Substitutions in a minibinder against the iron-binding protein IscA

The binder covered a surface of β-strands and adjoining loops on IscA, an Fe-S cluster assembly iron-binding protein from Bacillales. This surface offered nonpolar side chains, exposed backbone groups and several acidic residues, which the 63-residue minibinder met with its second and third helices. All structures and outcomes here were computed, not measured, and real binding may differ.

Target sequence: MKISAEGKNYLDQILADSEVKTLRFFGVQGCCGMHLSVAIDPVQETDTVQTIEGINVAIDASIAPQLTDVKIHAEEEQGEIGLVLIGYTPTSC

Starting binder sequence: RRRIMRILYEAAYEEMGPEADSRLARLLYSALREQLESMSDEELREWARAVFRQKAELERARQ

Modelled complex:
Amino acid sequence: MKISAEGKNYLDQILADSEVKTLRFFGVQGCCGMHLSVAIDPVQETDTVQTIEGINVAIDASIAPQLTDVKIHAEEEQGEIGLVLIGYTPTSC
Amino acid sequence: RRRIMRILYEAAYEEMGPEADSRLARLLYSALREQLESMSDEELREWARAVFRQKAELERARQ
């Protein structure tokens, strides 16, 4: 997993306003398997933790295989910046 | 976009109340747009409720 310069800049900004300093990826069980979710949440015991470009990233084991080649990026749209996951392909039924 | 954000905001309000932070809903939409657009309204609603319920529980645990 990698973070672009734009992704790091965005994450630095939103983490600066937060007491929790970890970007966490986790799965939510759906009818067709685990659906990815993300939040600024504390690390959980089953997470794998990485520091990427100075950003603490926690990944729940149940979703980790879906994130192997994903790049965390950010794009601006209409003056508002949003996180983007390049290379993530959602599982479908 | 409006369908998904409505569902996310409704789930956030339902699970976290009027103090719900809309920033998580916007983060989820931008990061996971293709996933969320592929889900039916019911699937998306259940997913969003689970996400915001967990967020509410973690916030209470930090108090």

Each mutant was built on the baseline, meaning the best design up to that point, and compared with it. Substitutions were always in the binder and were carried forward only where stated.

When Arg23→Val/Trp47→Ile was modeled, the complex was destabilized. Arg23, in helix 2, had formed a salt bridge with target Asp17, whereas valine found no lasting partner. Trp47, in helix 3, had rested against target Val28, His35 and Ser37 and hydrogen-bonded to the backbone of target Leu36. Isoleucine, smaller and without a side-chain donor, reached only Val28. Either loss could have contributed.

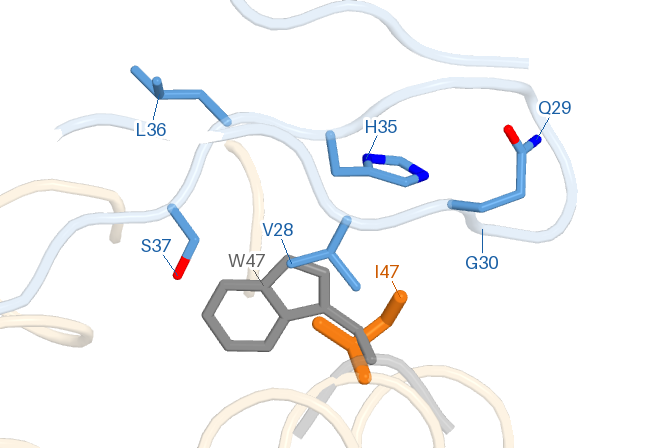
Trp47→Ile near target Val28, His35, Leu36 and Ser37, with the old side chain in gray, the new one in orange and target residues in blue. Throughout, dashed lines are the polar contacts of just the one model drawn; a bond that most other predictions lack is treated as absent in the text.

The sequence containing Lys55→Met was predicted to bind more loosely. The helix 3 lysine had made a salt bridge with target Asp41 and a hydrogen bond to the backbone of target Ile40. Methionine only grazed this patch, and binder Trp47 also lost its hydrogen bond. Since methionine is similarly long and flexible, the missing charged amine was the likely cause.

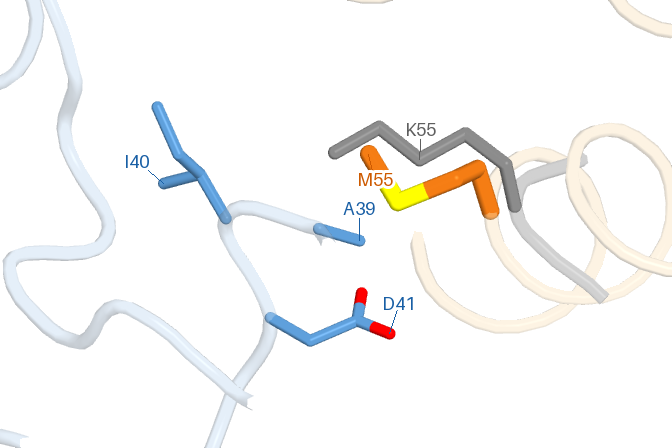
Lys55→Met beside target Ala39, Ile40 and Asp41.

Leu28→Trp/Arg33→His was expected to leave the binder holding the target far less tightly. Within helix 2, tryptophan preserved the leucine's contact with target Val38 and added a hydrogen bond to its backbone, while histidine gave up the salt bridge with target Glu77. Elsewhere in the binder, Arg1 took over that bridge, Val51 replaced Gln54 against target Phe26, and Trp47 lost its hydrogen bond. The rearrangement may have reflected strain from the bulky indole, but neither substitution was tested alone.

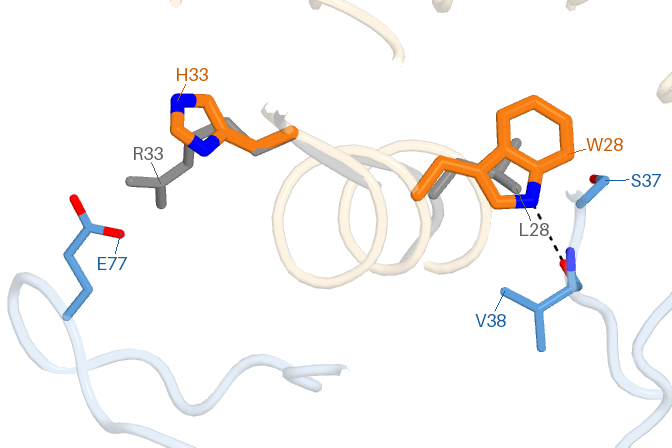
Leu28→Trp/Arg33→His with target Ser37, Val38 and Glu77.

The Gln35→Glu/Gln54→Arg mutant was computed to associate less readily than the baseline. Gln35, in helix 2, had touched target Pro90 and hydrogen-bonded to target Tyr88 and the Leu36 backbone. Glutamate retained these contacts and added target His35. In helix 3, arginine stayed against target Phe26 but brought a positive charge close to target Arg24, and binder Trp47 lost its hydrogen bond. Charge repulsion and the cost of partly burying a carboxylate were both plausible penalties.

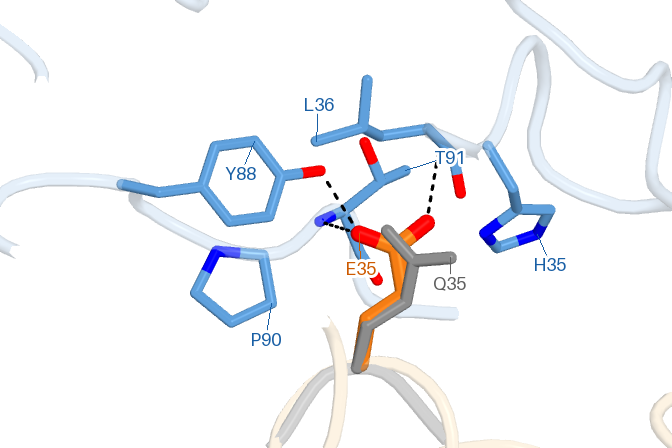
Gln35→Glu among target His35, Leu36, Tyr88 and Pro90.

Predicted affinity for the Leu32→Phe/Arg62→Tyr mutant went down. Leu32, in helix 2, had touched target Leu36, and phenylalanine extended this to target Ser37, Val38, Leu85 and Tyr88. At the end of helix 3, tyrosine traded the salt bridge with target Glu19 for contact with target Pro42. The hydrogen bond from binder Trp47 was again absent. Broader packing thus did not guarantee a better design.

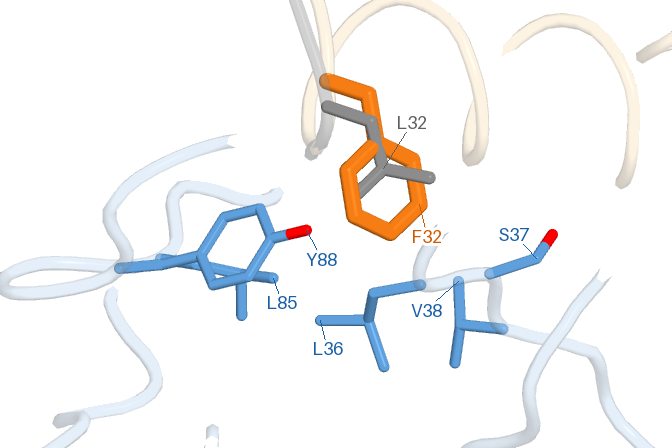
Leu32→Phe with target Leu36, Ser37, Val38, Leu85 and Tyr88.

Modeling Leu32→Met/Gln35→Leu gave a less stable complex. Methionine remained against target Leu36 and also reached target Tyr88. Leucine at position 35 lay against target His35 and Pro90 but could form neither of the glutamine's hydrogen bonds, a possible source of the decline. Binder Ala31 also parted from target Leu85, and binder Arg62 from target Glu19.

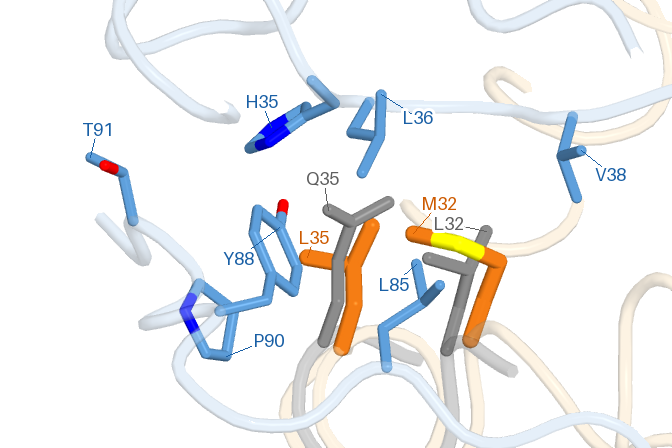
Leu32→Met/Gln35→Leu near target His35, Leu36, Tyr88 and Pro90.

The sequence containing Gln35→Val bound far more loosely in the prediction. Valine kept only the contact with target Pro90, forfeiting the hydrogen bonds to target Leu36 and Tyr88. The binder's Trp47 hydrogen bond and Arg62 salt bridge disappeared too. This single substitution suggested that position 35 needed both reach and a polar tip, which a short, branched hydrocarbon lacks.

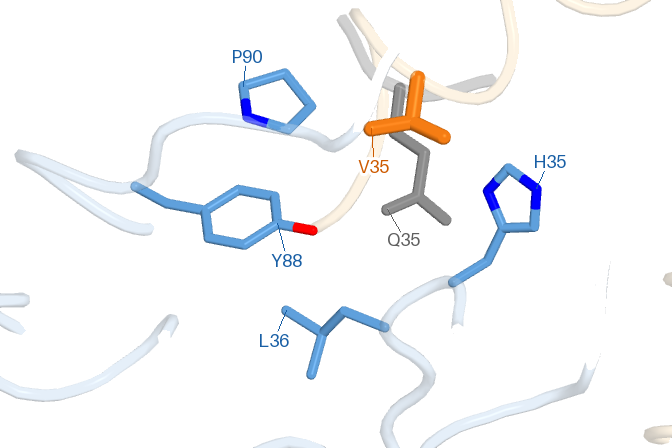
Gln35→Val beside target His35, Leu36, Tyr88 and Pro90.

By prediction, Ser30→Arg/Leu32→Phe left the binder attached much less tightly. Ser30, in helix 2, had sat against target Gly82 and hydrogen-bonded to the backbone of target Leu83. Arginine exchanged that bond for others to the backbone of target Glu80 and Ile81, plus a salt bridge with Glu80. Phenylalanine spread out as before. Binder Val51 gained target Phe26, but binder Ala31 left target Leu85 and binder Trp47 lost its hydrogen bond. The larger side chains may have kept helix 2 from seating closely.

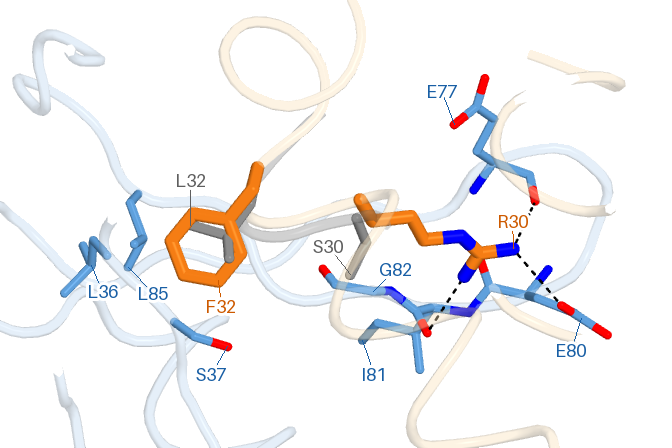
Ser30→Arg/Leu32→Phe with target Leu36, Glu80, Ile81, Gly82 and Leu85.

The Leu28→Arg/Arg62→Glu mutant was expected to associate far less readily than the baseline. It could not be placed reliably on the target, so its contacts were unknown. In the baseline arrangement, arginine would have put a charge against nonpolar target Val38, and glutamate would have faced the like charge of target Glu19. Either could have been disruptive.

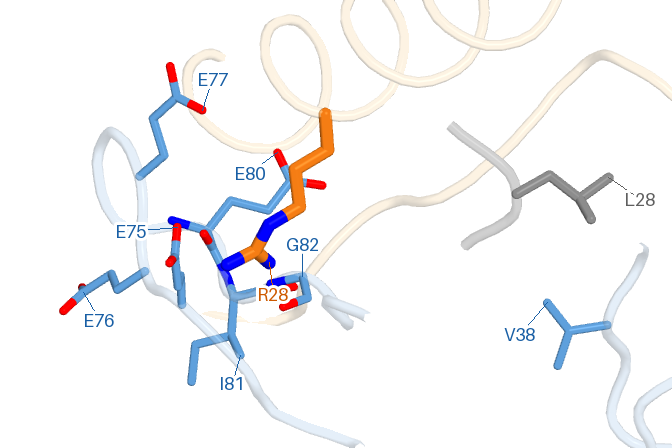
Leu28→Arg laid onto the baseline pose, near target Val38, Glu77 and Glu80.

Predicted affinity for the Ala50→Met mutant stayed about the same. The helix 3 alanine had scarcely reached target Val28, and methionine closed the gap. Binder Trp47 lost its hydrogen bond, however, which may have offset the added packing.

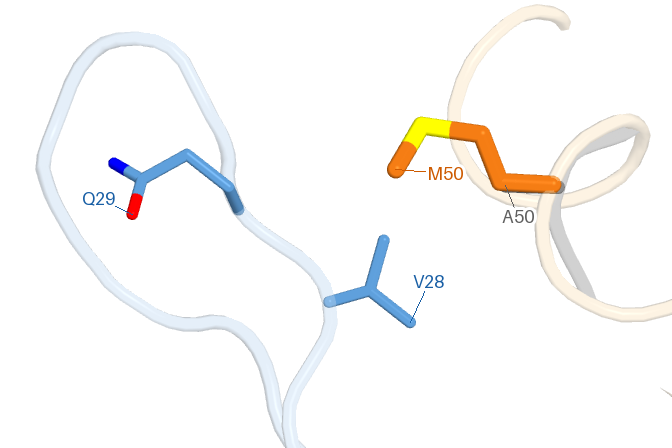
Ala50→Met beside target Val28 and Gln29.

When Trp47→Tyr was modeled, the complex was stabilized. Tyrosine preserved the packing against target Val28, His35 and Ser37 and the bond to the Leu36 backbone, and added a hydrogen bond to Ser37. Binder Leu32 also gained contact with target Tyr88. A ring tipped with a hydroxyl, which can both donate and accept hydrogen bonds, apparently suited this partly polar patch. This mutant became the baseline.

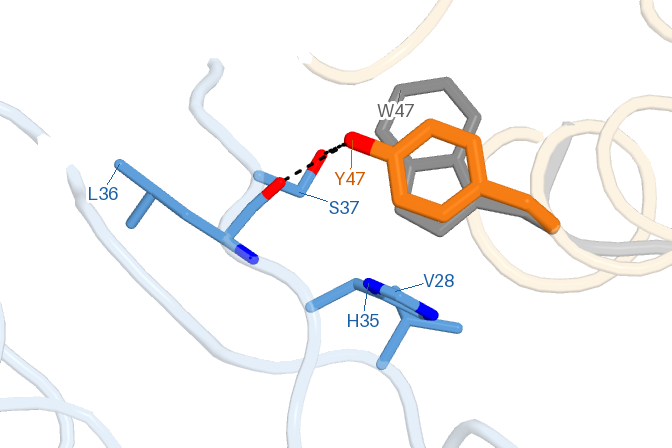
Trp47→Tyr with target Val28, His35, Leu36 and Ser37.

The sequence containing Leu32→Asn/Gln54→Met was computed to bind far more loosely. Asparagine replaced the leucine's packing against target Leu36, Ser37 and Tyr88 with a hydrogen bond to the Leu36 backbone, while methionine stayed on target Phe26. Among other shifts, binder Gln35 bonded to target His35 instead of Leu36 and Tyr88, and binder Arg62 lost its salt bridge. Asparagine may have competed with Gln35 for the target backbone, although its effect was not isolated.

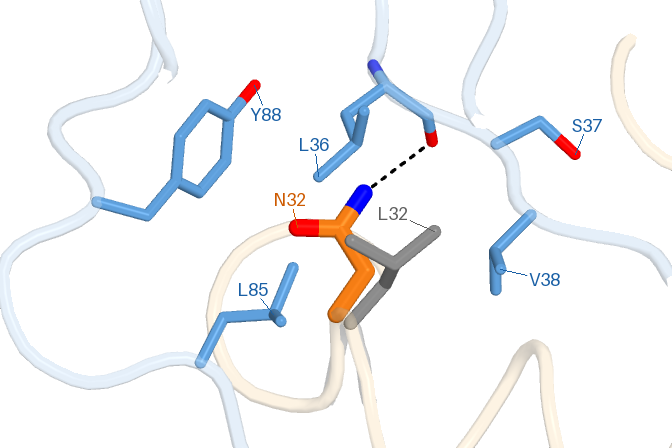
Leu32→Asn near target Leu36, Ser37 and Tyr88.

Tyr47→Asn/Val51→Leu was predicted to leave the binder with a much weaker hold. No dependable pose emerged. Asparagine lacks the ring that had covered target Val28, His35 and Ser37, and leucine, a turn further along helix 3, may have crowded target Phe26 where valine had fitted.

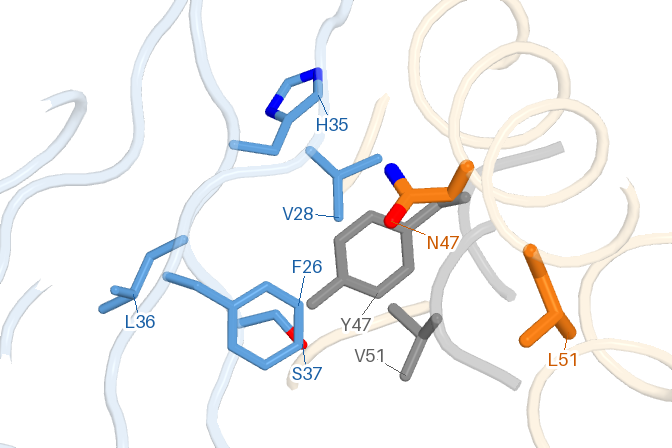
Tyr47→Asn/Val51→Leu laid onto the baseline pose, with target Phe26, Val28, His35 and Ser37.

In the model, the Leu58→Asn mutant associated less readily than the baseline. Leu58, late in helix 3, had lain against target Asp41. Asparagine hydrogen-bonded to that residue instead, and binder Arg62 gained contact with target Pro42. A hydrogen bond competing with water probably did not repay the lost packing.

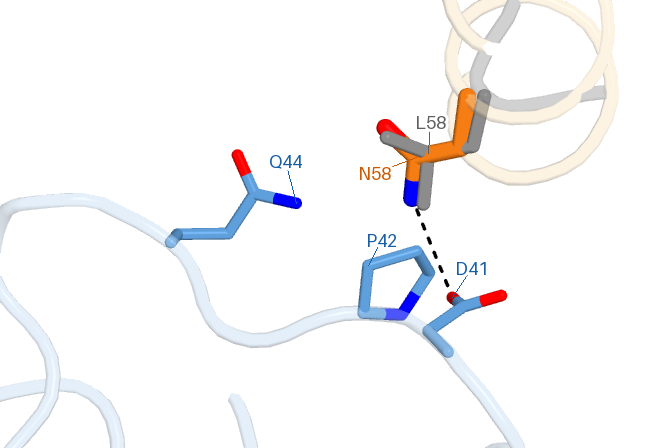
Leu58→Asn beside target Asp41, Pro42 and Gln44.

Predicted affinity for the Met39→Gln/Ala50→Val mutant went up. In the loop between helices 2 and 3, glutamine largely gave up the methionine's contact with target His35. Valine settled against target Val28, and binder Tyr47 gained packing against target Leu36. A compact nonpolar group at position 50 may have helped, as may a more polar loop, but their contributions could not be separated. Both substitutions joined Tyr47 in the baseline.

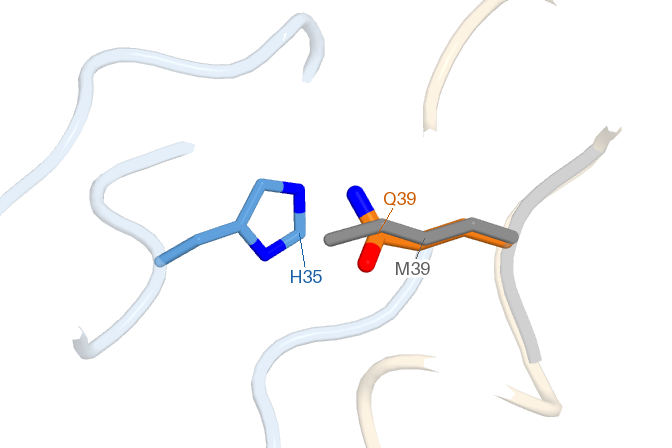
Met39→Gln beside target His35.

When Leu58→Gln was modeled, the complex lost stability. Glutamine leaned on target Pro42 instead of Asp41. Together with the asparagine result, this suggested that position 58 favored a nonpolar side chain despite its acidic neighbor.

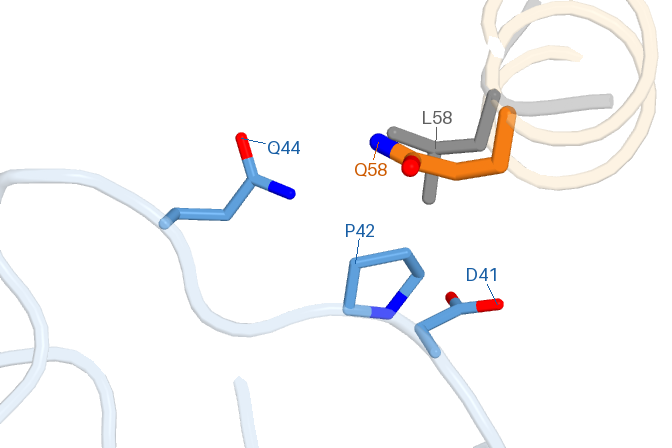
Leu58→Gln with target Asp41, Pro42 and Gln44.

The sequence containing Leu24→Asp was expected to bind far more loosely. The helix 2 leucine had covered target Ala39, whereas aspartate made no persistent contact. The binder shifted, and its Leu28, Gln35 and Tyr47 lost packing against target Val38, His35 and Leu36, respectively. A charge on this nonpolar patch seemed to unsettle even distant parts of the interface.

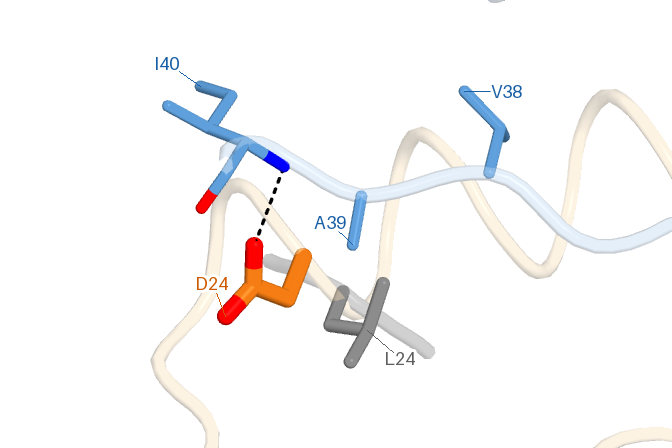
Leu24→Asp near target Val38, Ala39 and Ile40.

Ala31→His was computed to leave the binder bound much less tightly. Ala31, in helix 2, had touched target Leu85 and formed a backbone-to-backbone hydrogen bond with target Leu83. The mutant's position on the target was uncertain. Such a close approach of the main chains probably left no room for an imidazole ring.

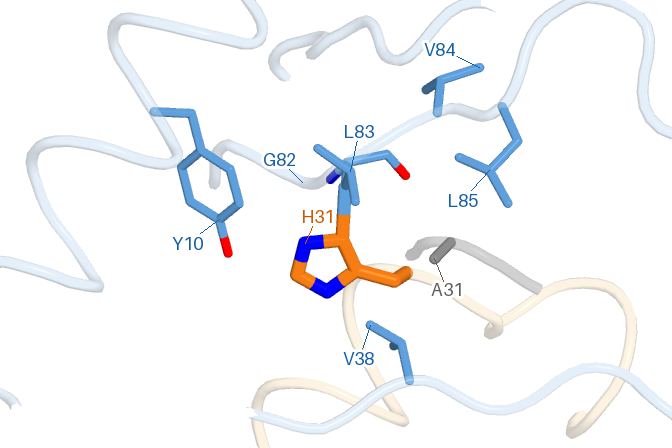
Ala31→His with target Val38, Leu83, Val84 and Leu85.

The Ala31→His/Glu43→Asp mutant was predicted to associate far less readily than the baseline. Glu43, in helix 3, had only brushed target Cys31, and again no reliable complex was obtained. Because histidine alone had caused a large decline, it was sufficient to explain this one, and the shorter acid offered no evident rescue.

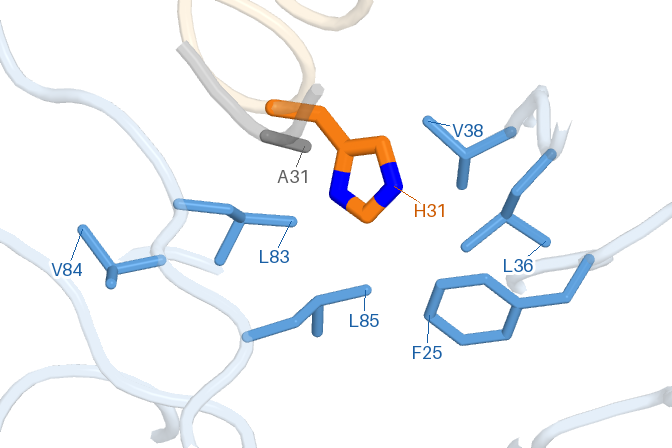
Ala31→His in the double mutant, with target Phe25, Leu36, Leu83 and Leu85.

The best design overall carried Met39→Gln/Trp47→Tyr/Ala50→Val. It was predicted to bind better than the starting design, and its interface was modeled with confidence.

Final binder sequence: RRRIMRILYEAAYEEMGPEADSRLARLLYSALREQLESQSDEELREYARVVFRQKAELERARQ

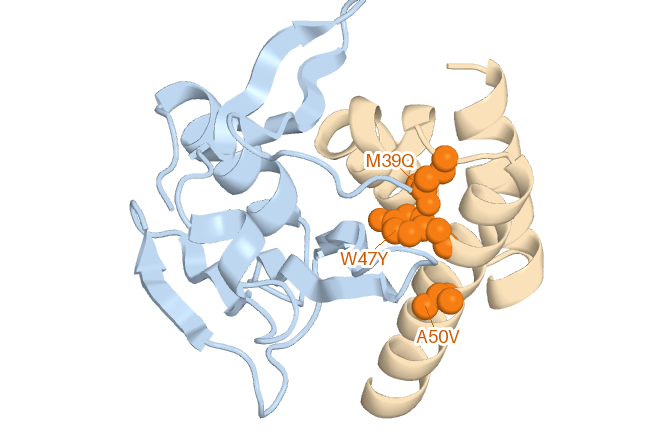
The final complex, with the target in pale blue, the binder in pale orange and the Met39→Gln/Trp47→Tyr/Ala50→Val side chains as orange spheres.

Overall, the predictions favored a closely seated helix 2, with binder leucines at 24, 27, 28 and 32 covering target Leu36, Val38, Ala39 and Leu83. Small residues at binder positions 30 and 31 allowed hydrogen bonds to the target Leu83 backbone, and a long, neutral, polar side chain at 35 linked target Leu36 and Tyr88. In helix 3, they favored a hydrogen-bonding aromatic at 47, with tyrosine the best of those tried, lysine at 55 facing target Asp41, and leucine at 58. The best design also had valines at 50 and 51 against target Val28 and Phe26, and arginines at 33 and 62 opposite target Glu77 and Glu19. The predictions argued against an acid at 24, bulk at 31, nonpolar replacements at 35 or 55 and amides at 58. Less certainly, because the evidence came from double mutants, they also disfavored aromatic or polar replacements for the leucines at 28 and 32, and a positive charge beside target Arg24.